This site poses a problem of mixed chemistry: a binder has to cover hydrophobic side chains, satisfy the backbone hydrogen-bonding groups of open strand edges, and accommodate the charges around the rim. The target is dTDP-3-amino-3,4,6-trideoxy-alpha-D-glucopyranose N,N-dimethyltransferase from Actinomycetes, and the binder is a 75-residue miniprotein. Every structure and binding effect described here is a computational prediction, not a measurement.

Target sequence: MAGVEISDAMRRIAAGKLPGVPIHVADMRDFDLGERFDVITCLCFSIAYTRGEDELGRVAASIARHLNPGGVVVVEPWWFPERFLDGFVTGSVVEDDGRVVSRVSHSVRDGRTTRMTVRFTIADRSGIREFTEQEVLSLFTEAEYASAFAHAGLRVEHLAGPPNGRGLFVGVRD

Starting binder: MRRIDFFVELARRFFSPEEAEEFEREVKEIREKASSLRDVAVDIALLLRRFLKLLSSDSPFFVRLWLFRVDYRRR

Computed backbone of the complex, before any changes:
Amino acid sequence: MAGVEISDAMRRIAAGKLPGVPIHVADMRDFDLGERFDVITCLCFSIAYTRGEDELGRVAASIARHLNPGGVVVVEPWWFPERFLDGFVTGSVVEDDGRVVSRVSHSVRDGRTTRMTVRFTIADRSGIREFTEQEVLSLFTEAEYASAFAHAGLRVEHLAGPPNGRGLFVGVRD
Amino acid sequence: MRRIDFFVELARRFFSPEEAEEFEREVKEIREKASSLRDVAVDIALLLRRFLKLLSSDSPFFVRLWLFRVDYRRR
């Protein structure tokens, strides 16, 4: 098991939770780990941080170069443009011994992108703190996702339904 | 030899006994029911998504790609 993440801050947090799992600071658009894998996952719509079909294609190619023959990539997409609900809101609360974390998000369409605003509130023994993050996510079509991975040489299908109704793309290297 | 058992070992290190037992049952079910690497990969992705949610409950984190070697019997 290995990971790829461009943020060294996120790498450090993940390394603290998963000691002994190598997490490389690298860009998923253009990376080389010097080895191949049987399964690669790109989850939680992280692929939608790419801008335009060229970047999506670079990610697909970089992933495909890291697959063994018969290897499989699984991608959780963001919403397709026709399925995105402009102004969508969602939230969750997690409670654990002496700690409460809430997450509230609001997402709007801006052309071929989503602007998602996320507010976290964290309460613990030392008090309450909060912060807001903004994310920009590309609205790729089903065909654009499929084409990017097919052009990278993978046999691609989209499985509708879970998670969250966005489904999963599955690419197999023959 | 890299196996789905890697997830079992990871769960034993970092989860409560109850969470680890549940996770172990799910990994065993994936291993026993697998008919292809493609089906294993889909099940791994869904299980990993839930596993990472549990790990991030007290300190959120994010990793773009997870990459695995899987010992899978081919026929």

In the starting model, binder residues 64 to 68 form a strand that pairs with target A2 and V4 on one side and target D38, V39 and T41 on the other. The binder's third helix lies across target V39, V72, V74 and L159, and leads into that strand through a loop. Its first helix meets target M1, L18 and P19. Each round mutates the parent sequence, meaning the best design so far.

In round 1, it would seem that D71P leaves predicted affinity where it was. The position lies just beyond the binder's strand, and neither aspartate nor proline makes a lasting contact with the target. The parent stays.

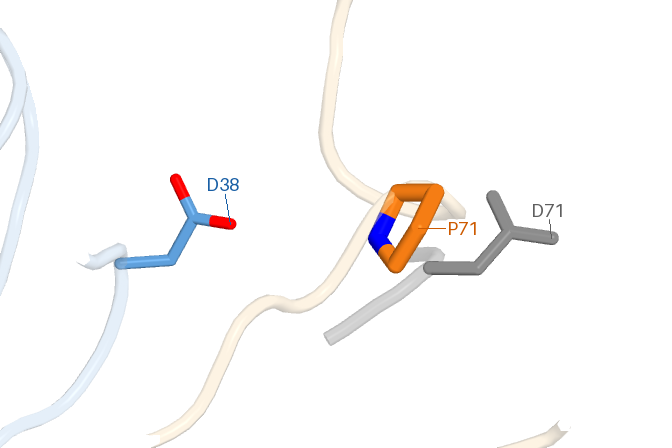
D71P near target D38, with the old side chain gray, the new one orange and target residues blue. Here and below, any dashes link polar atoms that lie close in one sampled model; only those that persist from model to model count as bonds in the text.

When S57R is introduced in round 2, the complex is predicted to be tighter. The loop serine only grazes target V94 and V101, whereas arginine settles against V94. No salt bridge appears, so the benefit probably comes from the reach of its aliphatic stem. S57R enters the parent sequence.

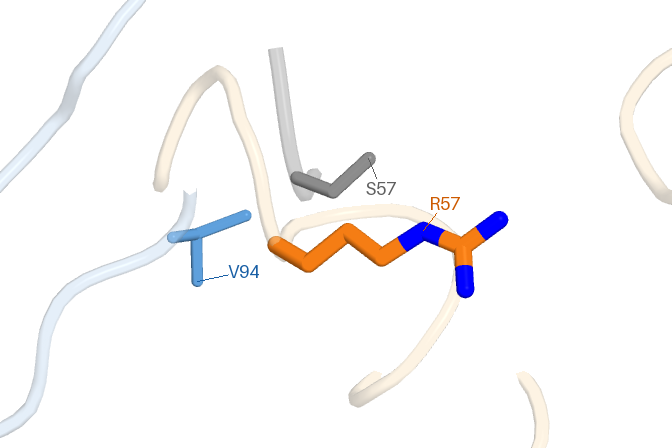
S57R beside target V94.

The V63Y mutation in round 3 compromises predicted affinity. Valine, just before the strand, fits against target G3, E5 and I23. Tyrosine gives up those partners for target L43 and C44, and neighbouring loop contacts rearrange. The ring is presumably too large for the valine's niche, and it is dropped.

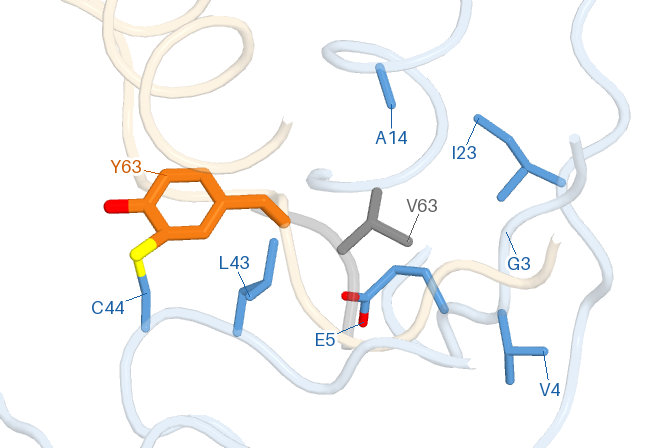
V63Y among target G3, E5, I23, L43 and C44.

Predicted binding after W66F, in round 4, remains comparable. Phenylalanine loses the tryptophan's contacts with target A2, G3 and I23, but still covers M1 and L18 and keeps the backbone pairing with T41. The smaller ring appears sufficient, though with no gain the parent keeps tryptophan.

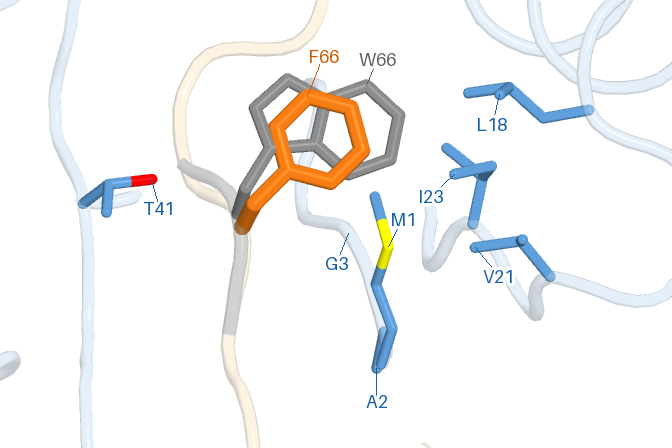
W66F with target M1, A2, G3, L18, I23 and T41.

Against the parent, round 5's R64Q and W66F variant ties on predicted affinity. Glutamine gives up the strand's salt bridge to target E5, but hydrogen-bonds to the backbone of target M28 and stays paired with V4. F66 behaves as before. The new polar contact may offset the lost one, and neither mutation is kept.

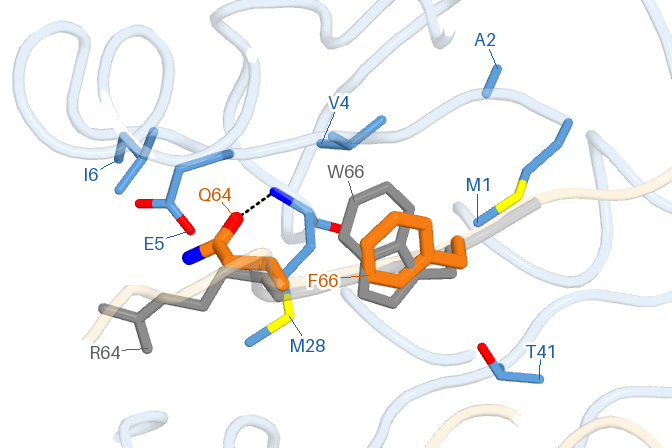
R64Q and W66F with target M1, V4, E5, M28 and T41.

In round 6, F62W together with W66F seems to leave predicted affinity unchanged. The loop tryptophan rests on target M10, which phenylalanine only brushes, while F66 again covers less than W66. The extra bulk at 62 brings no net benefit in this pair, and the parent stands.

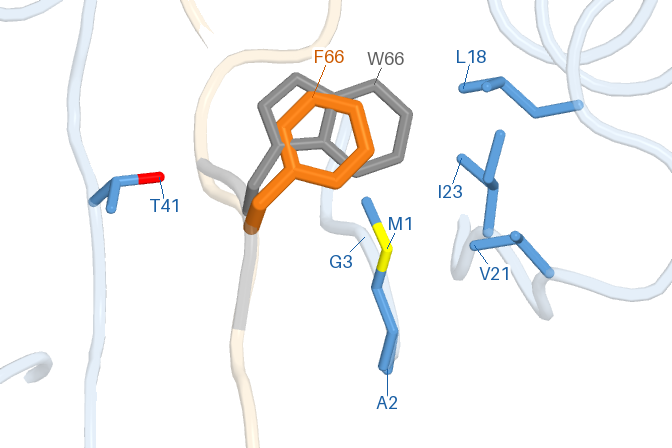
W66F with target M1, L18, I23 and T41.

When L55E is introduced in round 7, the predicted complex is much weaker. Leucine, at the end of the third helix, lies against target K17 and L18 and hydrogen-bonds to K17 through its backbone. Glutamate holds no stable contact, and binder D58 loses its bonds to target K17 and R99. A carboxylate probably cannot replace this hydrophobic support, even with a lysine nearby. Leucine stays.

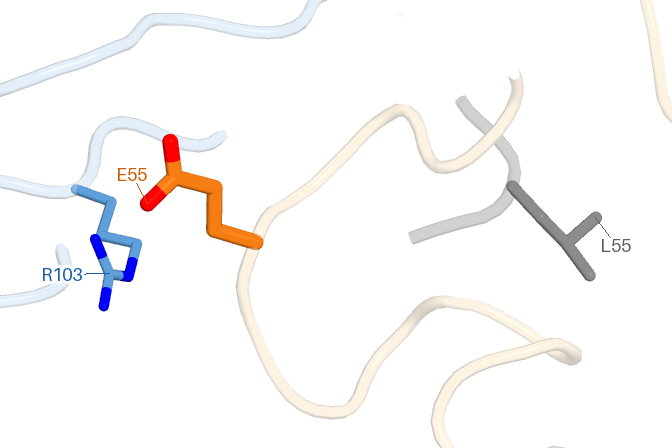
L55E near target R103, with the old binder laid onto the new pose.

The F14N mutation in round 8 boosts predicted affinity. This first-helix phenylalanine leans on target K17, and asparagine makes only glancing contact there, so the contacts do not explain the gain. One possibility is that a small polar group suits this rim position better than a ring. F14N is carried forward.

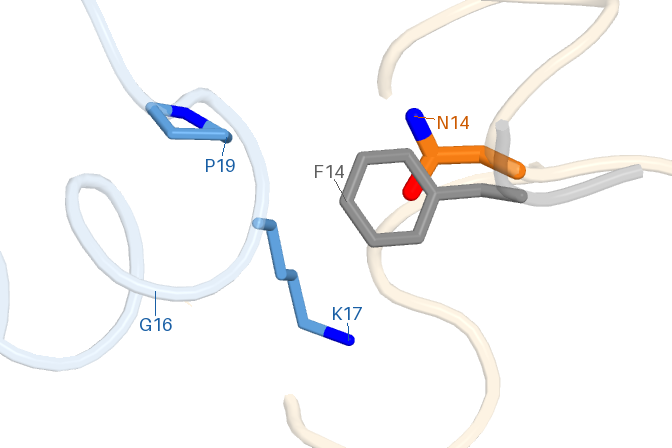
F14N beside target G16, K17 and P19.

Predicted binding improves in round 9 after R3D and F62H. In the first helix, R3 has no lasting partner, whereas aspartate touches target M1 and hydrogen-bonds to its backbone. In the loop, histidine keeps the phenylalanine's contact with target M10, lets go of S46 and hydrogen-bonds to E5. Either new bond could contribute, so the credit cannot be divided. Both mutations join the parent.

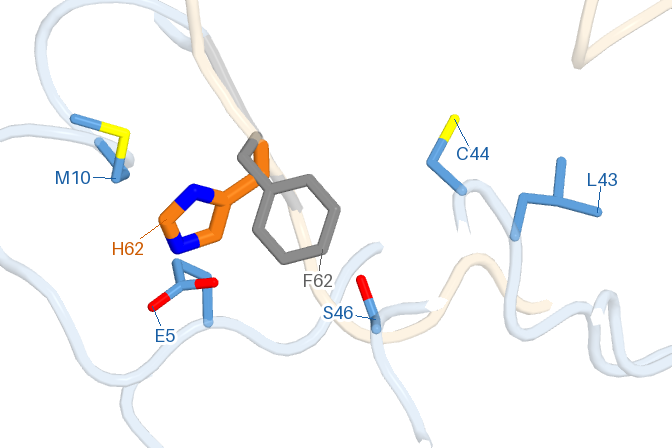
F62H with target E5, M10 and S46.

Against the parent, round 10's L48N variant wins on predicted affinity. Asparagine, in the third helix, preserves the leucine's contact with target L43 and adds a hydrogen bond to target T41. An amide of similar size plausibly suits a spot where a hydroxyl adjoins a hydrophobic surface. The gain comes despite binder L55, D58 and F61 losing interactions with target K17, and L48N is kept.

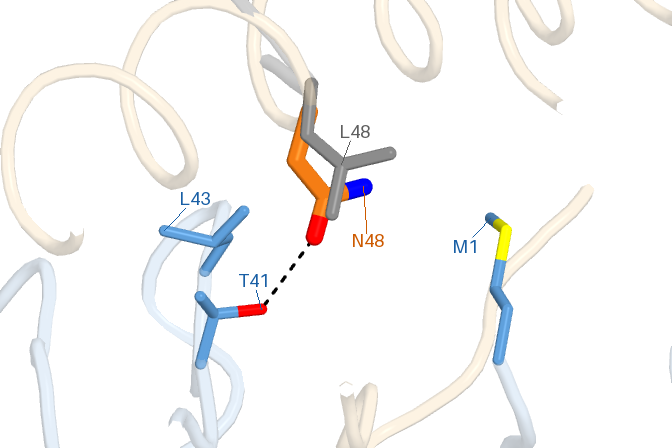
L48N with target M1, T41 and L43.

In round 11, it would seem that L65W lowers predicted affinity. The strand leucine sits among target V4, M28, F31, C42 and I63. Tryptophan reaches target V59 and hydrogen-bonds to S46, but loses F31, and binder D58, P60 and V63 each shed a contact. The likely reading is that the indole overfills the pocket and shifts the preceding loop. The parent is unchanged.

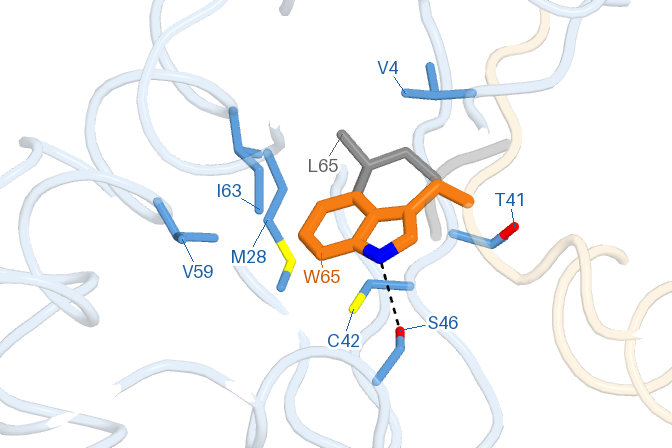
L65W among target V4, M28, C42, S46, V59 and I63.

When R69K is introduced in round 12, the predicted complex is no different in strength. Just past the strand, lysine keeps the salt bridge to target E35 and trades a hydrogen bond to the target's R36 backbone for contact with F37. Either cation seems to serve, and arginine stays.

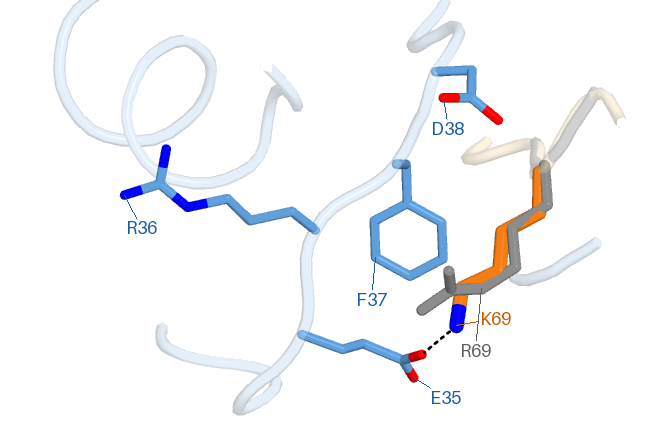
R69K with target E35, R36 and F37.

The L10V mutation in round 13 spares predicted affinity. The shorter first-helix side chain loses target M1 but still reaches L18, which is apparently enough. It is not adopted.

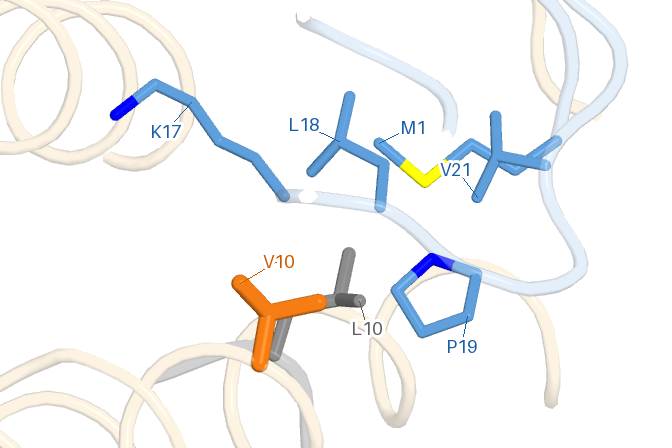
L10V with target M1 and L18.

Predicted binding after F6K, in round 14, remains comparable. Phenylalanine in the first helix covers target M1, G20 and V21, while lysine retains only M1, presumably through its methylenes. The ring seems dispensable, but the parent keeps it.

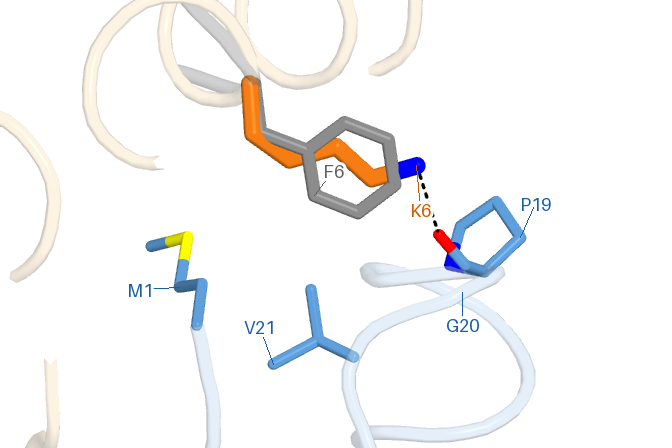
F6K with target M1, G20 and V21.

Against the parent, round 15's F61V and D71P variant ties on predicted affinity. The loop phenylalanine touches target I13, A14 and L18, whereas valine touches A14 and K17, and P71 just skims target D38. Binder L55 and S59 gain hydrogen bonds to target K17, which may compensate for the smaller side chain. Neither mutation is retained.

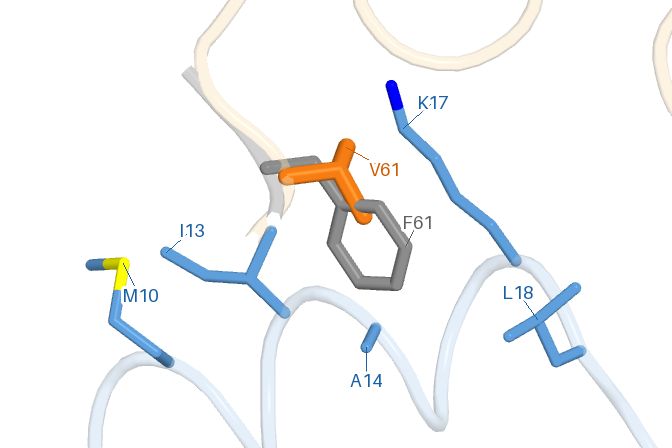
F61V with target I13, A14, K17 and L18.

In round 16, V42F appears to leave predicted affinity where it was. The third-helix ring keeps target L159 and extends to L168, but binder F6 and L10 lose contacts elsewhere. There is evidently room for it without any net reward, so valine stays.

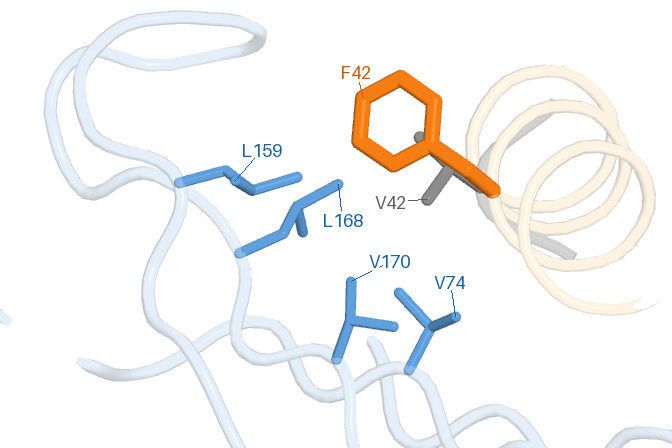
V42F with target V74, L159, L168 and V170.

When L10H is introduced in round 17, the predicted complex is about as tight as before. Histidine exchanges target M1 for P19 and V21 and, like leucine and valine, keeps L18. The position looks permissive, and the parent stands.

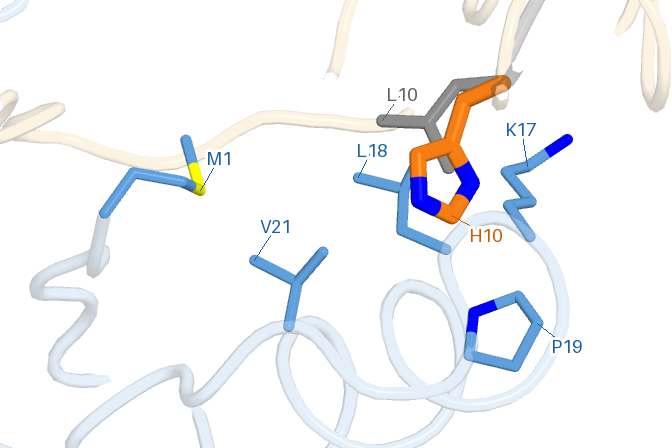
L10H with target M1, L18, P19 and V21.

The K53R and R69K mutations in round 18 together spare predicted affinity. Neither residue at 53, in the third helix, engages the target steadily, and K69 again holds the salt bridge to target E35. These conservative exchanges are not carried forward.

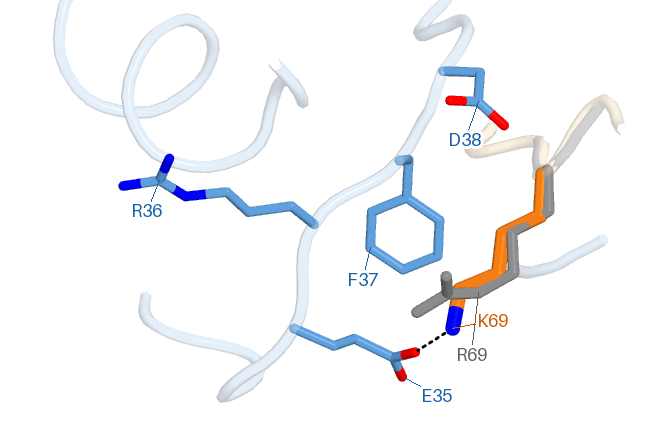
R69K with target E35, R36, F37 and D38.

The best design overall is the one from round 10, carrying R3D, F14N, L48N, S57R and F62H. It is predicted to bind far better than the starting sequence, with a confidently modelled interface.

Final binder: MRDIDFFVELARRNFSPEEAEEFEREVKEIREKASSLRDVAVDIALLNRRFLKLLSRDSPFHVRLWLFRVDYRRR

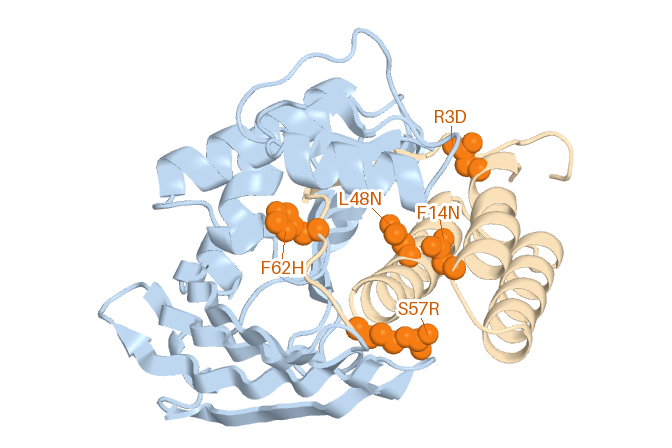
The whole final complex, with the target pale blue, the binder pale orange and the side chains that differ from the start as orange spheres.

The predictions favor a binder that pairs its strand at 64 to 68 with the target's backbone and fills the adjoining hydrophobic sites with side chains of the right size. That means valine at 63 by target G3 and I23, leucine at 65 in the pocket around target M28 and F31, and either tryptophan or phenylalanine at 66 over target M1 and L18. Leucine at 55, against target K17 and L18, appears especially important. The third helix covers the target's sheet with nonpolar residues, flanked by salt bridges from binder R38 and R49 to target E157 and E76, although these last were never varied.

Around that core, the models favor polar side chains: asparagine at 48 for target T41, arginine at 57 to reach target V94, asparagine at 14 beside target K17 and, as a pair, aspartate at 3 and histidine at 62 for target M1 and E5. Either arginine or lysine at 69 serves target E35, and binder positions 6, 10, 42, 61 and 71 tolerate the substitutions tried. What the predictions argue against is a bulky aromatic at 63 or 65 and, above all, an acidic residue in place of the leucine at 55.